User: The target is the ferrous iron transporter FeoA-like domain-containing protein.

Target sequence: MTAASLSYPLAMARTGEQVRIIGLAGGRSVDQRLTDFGLAIGSTVRVVHNPMTGPMIVAVHESRVSLGMGMAQKMTVEPLEK

Starting minibinder: SPPPPEVSFDPDNGIRWVRNLPRGRPDASEEEILEAARLVLERYGPPVEGLVRSILEAVRRGTVTDEALLFLLTRGQFVRENQ

A model of the two together, with the target as the first chain:
Amino acid sequence: MTAASLSYPLAMARTGEQVRIIGLAGGRSVDQRLTDFGLAIGSTVRVVHNPMTGPMIVAVHESRVSLGMGMAQKMTVEPLEK
Amino acid sequence: SPPPPEVSFDPDNGIRWVRNLPRGRPDASEEEILEAARLVLERYGPPVEGLVRSILEAVRRGTVTDEALLFLLTRGQFVRENQ
């Protein structure tokens, strides 16, 4: 996009950031499993742990979900401003 | 009474989760943390290796968050109880 991007892969979100999921690219069955964990388009997540070199942990409602880097790269997020 | 932690693993998608994670600061010794790591690595193998190593590295550097540490400890306890 020609404007500065406001979205990026979840894998790039840093520990402590809050982001909103705006895209999922894992395929139908994978997207449904993510939705069961509360990781749906429109959901707000907080990054609990992201070493940037491997799997990460996010917080969504009462759940803490670890995601492999491949899955986290397929989820598009935008920052919850500030 | 609060519900107990629930733990799940989806090996096809590398998704691991804990529901009802205990709140508060973890009160675990280094030996307890390493034991949890060992149990998790032994039970689940390579798919969790990167996560466990990164949490242990954060512990060593003093940068680990309470929630990341509780995540590891809770999964370790689950493995222990289900051996």

Advisor: Every structure and outcome here is a computed prediction, and none rests on a measurement.

User: Does the binder design with W17V and L21F raise predicted binding?

Advisor: It does, by a wide margin, and it becomes the incumbent. The starting binder has no reliable placement on the target. Now V17, in the binder's second strand, rests against target F37 and V65. Binder F21, in a loop, lies against target R64 and makes a backbone hydrogen bond with target E62. Valine suits strands and may fit where tryptophan is too bulky, but neither replacement can be credited alone.

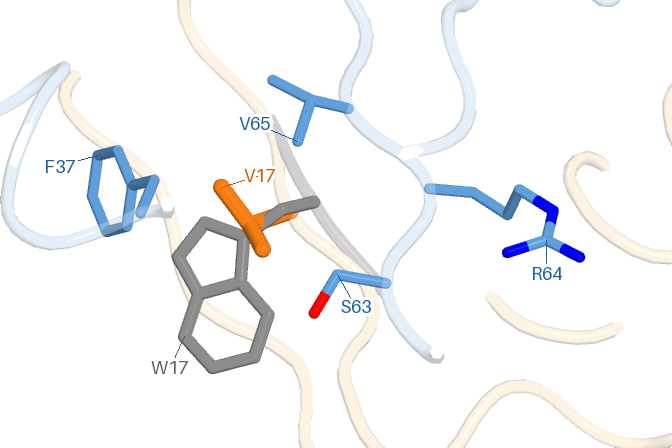
W17V is shown with target F37, S63, R64 and V65, with the old side chain gray, the new one orange and target residues blue. Throughout, dashed lines are the polar contacts of just the one model drawn; the text follows the consensus of the predictions, so the two can differ.

User: In predicted binding, is D10L with F21V an improvement or a regression over the incumbent?

Advisor: A large regression, with no dependable bound arrangement. In the incumbent, D10 in the first strand forms a salt bridge with target R33, which leucine cannot do. Valine at binder position 21 also offers target R64 less surface than phenylalanine. Either loss could be responsible.

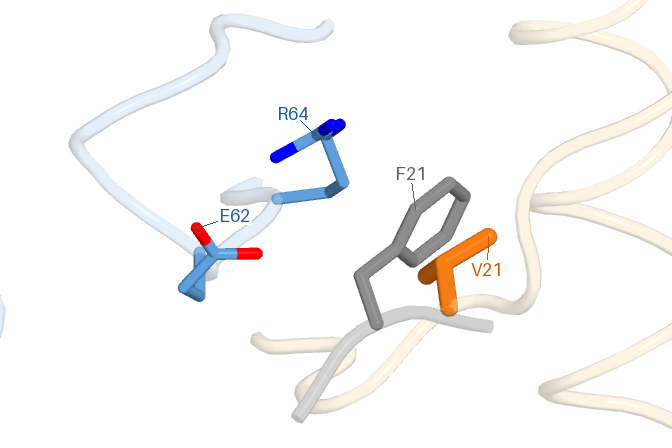
F21V is shown with target E62 and R64.

User: Is E67A with F71D harmful or helpful to the modelled complex?

Advisor: Very harmful. Both positions are in the binder's third helix, where E67 forms salt bridges with target R46 and R64, and F71 covers target I57, R64 and S66. Alanine removes the charge pairing, while aspartate puts a charge where a ring meets a partly nonpolar surface. Either may explain why the docking becomes uncertain.

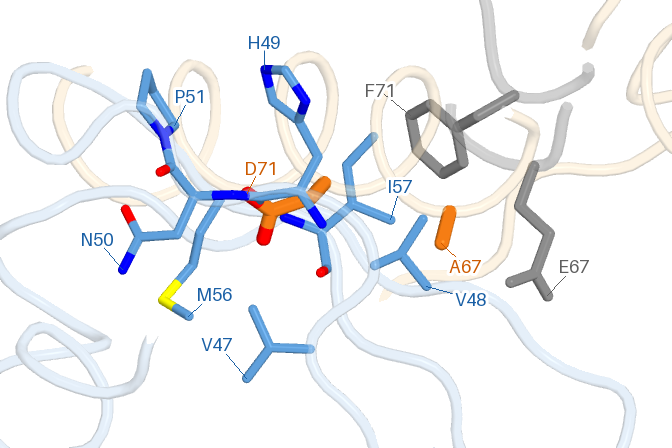
F71D and E67A are overlaid on the incumbent's pose, with target V48, H49, P51 and I57 among the residues drawn.

User: After D10L and E67M, how well is the binder expected to bind?

Advisor: Probably far less well, and it has no settled position. Binder D10 and E67 both face arginines, the former target R33 and the latter target R46 and R64. Leucine and methionine keep similar bulk without the charge, which suggests that filling the space is not enough at one or both sites.

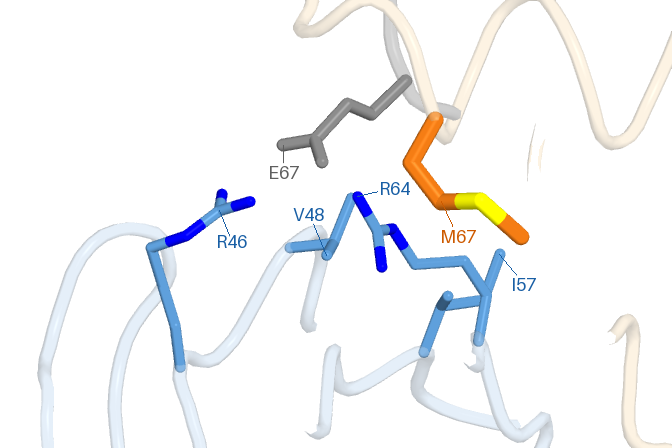
E67M is shown with target R46, V48, I57 and R64.

User: How would predicted binding shift with F21Y and E67D?

Advisor: It would likely weaken sharply, although both replacements are conservative. Tyrosine adds a hydroxyl to the binder ring lying against target R64. Aspartate keeps the negative charge but is a carbon shorter, so it may struggle to reach target R46 and R64. No trustworthy complex emerges to distinguish these possibilities.

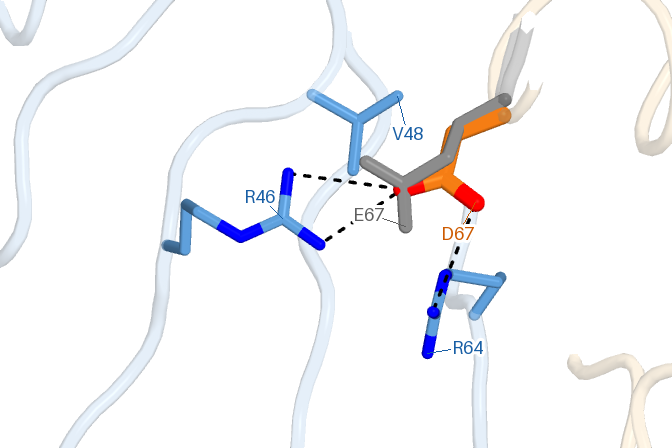
E67D is shown with target R46, V48 and R64.

User: Is R19K with T74A predicted to be affinity-enhancing, affinity-reducing or affinity-neutral?

Advisor: Strongly affinity-reducing in the prediction, which leaves the binder's placement unresolved. The incumbent's R19, in the second strand, only grazes target D36, F37, E62 and S63, and its T74, in the third helix, has no consistent target contact. These contacts do not explain the drop.

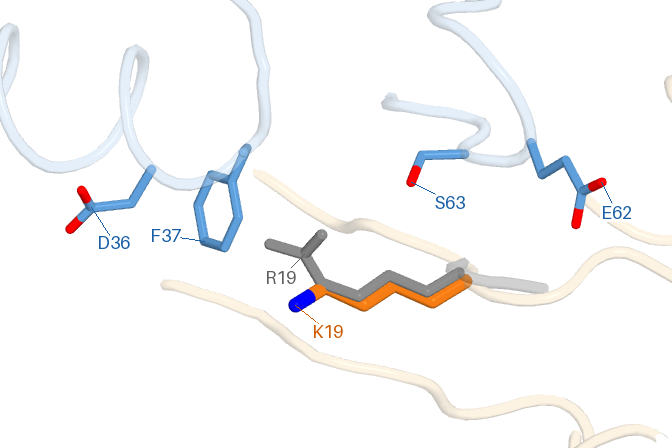
R19K is shown with target D36, F37, E62 and S63.

User: Say whether L51V with F71Y raises predicted binding.

Advisor: It doesn't; it lowers it greatly, and no clear docking remains. Binder L51, in the second helix, nestles against target P55 and I57, and binder F71 also meets that isoleucine. The shorter valine may leave a gap, and tyrosine's hydroxyl may be hard to accommodate, but their effects are not separated.

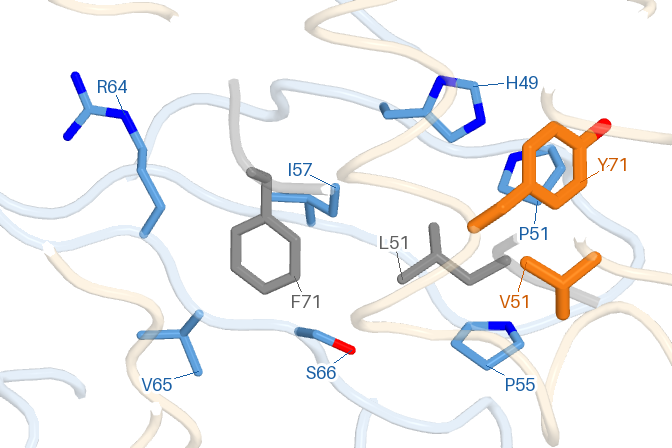
F71Y and L51V are overlaid on the incumbent's pose near target P55, I57, R64 and S66.

User: Is the design with V18L and A28V an improvement or a regression in modelled binding?

Advisor: A severe regression, without a reliable bound structure. The incumbent's V18 makes a backbone hydrogen bond with target R64, joining strand to strand. Leucine can make the same bond but favors strands less, so it might loosen that pairing. Binder A28 is in a loop with no lasting target contact, so any effect there is presumably indirect.

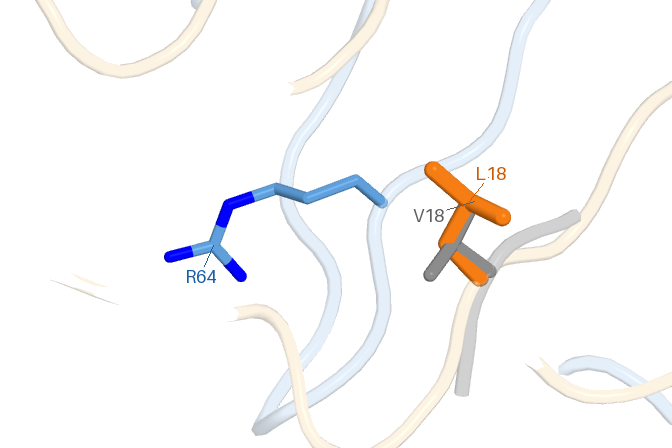
V18L is shown with target R64.

User: Is R19N with R23D harmful or helpful to the complex?

Advisor: It is predicted to be very harmful, leaving the binding arrangement in doubt. Binder R23, in a loop, forms a salt bridge with target E62, and aspartate could turn that attraction into repulsion. Binder R19 touches the target only lightly, yet its replacement cannot be excluded as a cause.

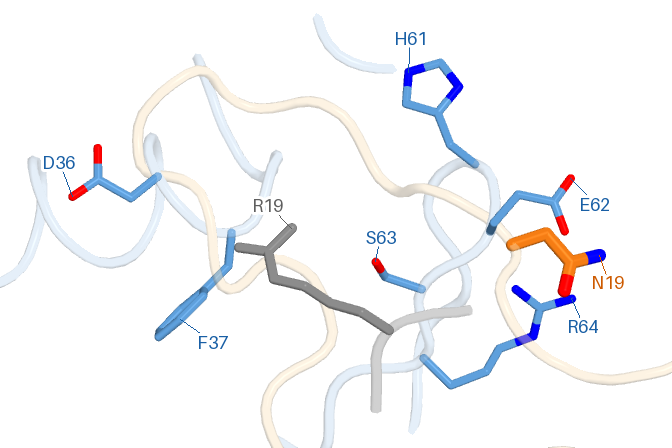
R19N is overlaid on the incumbent's pose near target D36, F37, E62 and S63.

User: With N13M and F71Y, how well is the design expected to bind?

Advisor: Probably much less well than the incumbent, with no convincing placement. Binder N13, in a loop, sits against target V30 and M71. Methionine seems compatible with those nonpolar neighbors, though it is longer and could alter the turn. F71Y again accompanies a large drop, which casts suspicion on the added hydroxyl without isolating it.

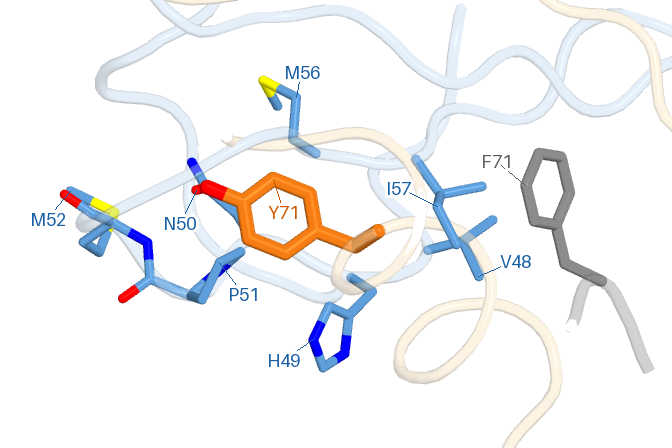
F71Y is overlaid on the incumbent's pose, with target V48, H49, P51 and I57 among the residues drawn.

User: How would modelled binding shift if the binder took on D10W and V17Q?

Advisor: It would likely weaken a great deal, and the complex becomes ill-defined. Tryptophan gives up the salt bridge with target R33. Glutamine brings a polar amide to target F37 and V65, whose side chains offer it no hydrogen bond partner. Both are plausible mismatches.

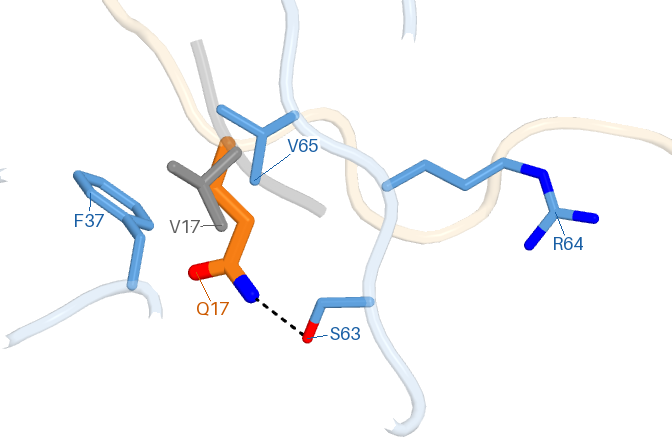
V17Q is shown with target F37, S63, R64 and V65.

User: Categorise R16L with R75A by its predicted effect on affinity.

Advisor: Strongly affinity-enhancing, as computed. This design becomes the incumbent, keeping V17 and F21. Binder position 16, in the second strand, makes a backbone hydrogen bond with target S66 both before and after, and position 75, in the third helix, has no persistent target contact either way. The contacts therefore leave the gain unexplained. Shedding positive charge might ease the approach to an arginine-rich site, but that is an inference.

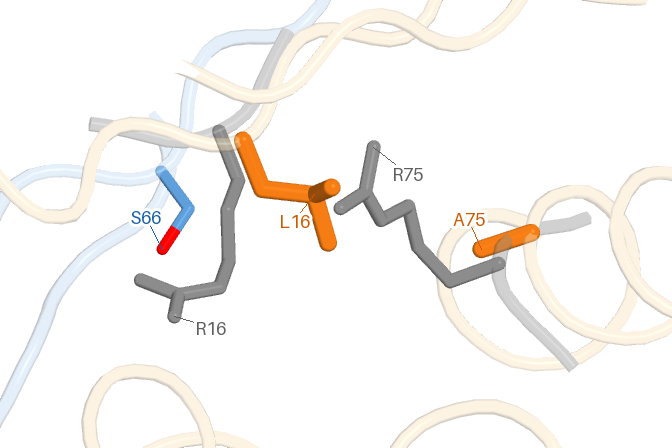
R16L and R75A are shown with target S66.

User: Does R25P with F78W raise predicted binding?

Advisor: It doesn't; predicted binding is about flat, and the incumbent stays. Binder position 25 is in a loop and position 78 is in the third helix. Neither engages the target steadily before or after, which may be why such different side chains are tolerated.

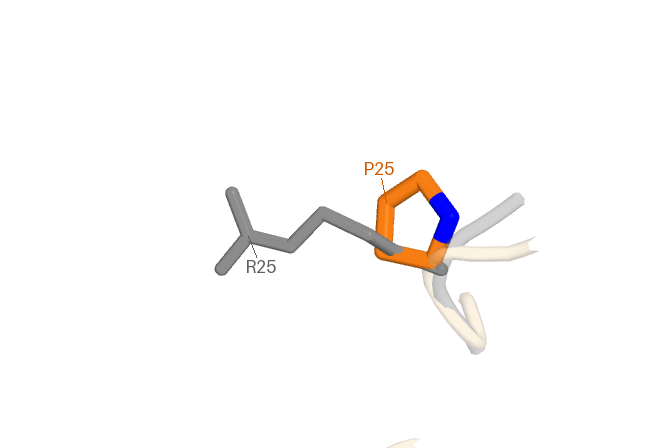
R25P is shown, with no target residue near enough to draw.

User: In predicted binding, is S8A with G50M an improvement or a regression?

Advisor: Neither; it performs on par and is not carried forward. Binder position 8, in the first strand, only brushes target F37 as serine or alanine. In the second helix, M50 leans on target P55, which glycine hardly reaches. Elsewhere, gains include a hydrogen bond from binder T65 to the backbone of target V48, while binder I15 and F71 lose touch with target L67 and S66, respectively. The gains and losses may cancel.

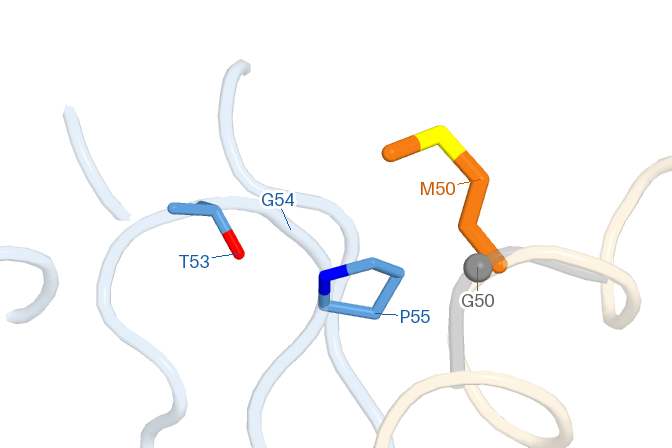
G50M is shown with target T53, G54 and P55.

User: Is G50L with E67R harmful or helpful to the modelled complex?

Advisor: Harmful. Binder L50 rests on target P55, much as methionine does. Binder R67 still touches target V48, but the salt bridges with target R46 and R64 are gone, and its positive charge sits close to R46. The contacts lost elsewhere match those in the neutral G50M design, so the charge reversal is the likelier cause, though it is not tested alone.

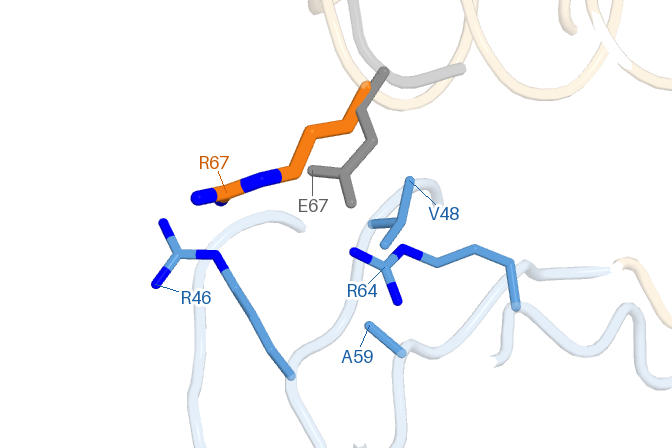
E67R is shown with target R46, V48, A59 and R64.

User: After R19K and F71Y, how well is the binder expected to bind?

Advisor: Probably far less well than the incumbent. Binder K19 skims the target, as arginine does. Binder Y71 stays against target I57 and S66 but loses target R64. Binder S54, I55 and A68 all lose their hold on target H49, despite new packing by binder D10 and I15 against target R33 and L34. The hydroxyl may displace the helices, but both replacements appear only in much poorer designs, so neither takes sole blame.

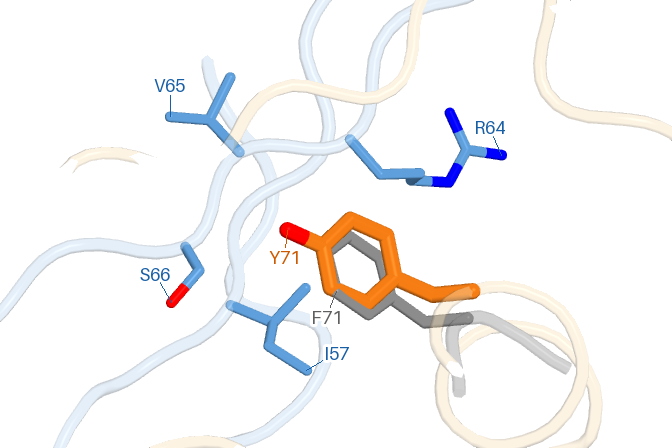
F71Y is shown with target I57, R64, V65 and S66.

User: Which design is best overall?

Advisor: The incumbent, carrying R16L, W17V, L21F and R75A, is predicted to bind far better than the start and has a confidently modelled interface.

Its sequence: SPPPPEVSFDPDNGILVVRNFPRGRPDASEEEILEAARLVLERYGPPVEGLVRSILEAVRRGTVTDEALLFLLTAGQFVRENQ

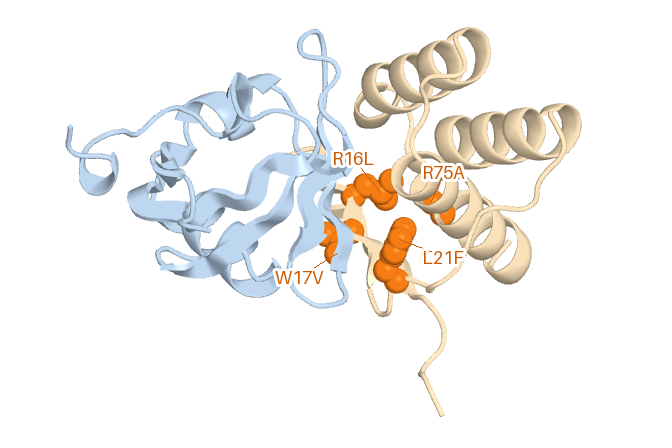
The whole complex is shown with the target pale blue, the binder pale orange and the side chains that differ from the start as orange spheres.

User: What does this target want from a binder?

Advisor: The predictions favor a strand and adjoining loop that pair with the target's backbone: binder L16 with target S66, V18 with target R64, and N20 and F21 with target E62. Along this stretch they favor nonpolar side chains, with a compact V17 against target F37 and V65, I15 against target F37, L67 and M71, and the F21 ring against target R64.

They also favor acids facing the target's arginines, with binder D10 at R33 and binder E67 at R46 and R64. From the binder's helices, L51 covers target P55 and I57, F71 covers target I57, R64 and S66, and S54, I55 and A68 gather around target H49.

Because the replacements come in pairs, the warnings for single positions are tentative. The predictions argue against removing those acids, shortening or reversing the charge of binder E67, placing a bulky or polar residue at binder position 17, and assuming that conservative swaps at binder V18, R19, F21, L51 or F71 are safe. Trimming positive charge may help at binder positions 16 and 75, but the predictions favor keeping the binder's R19 and R23.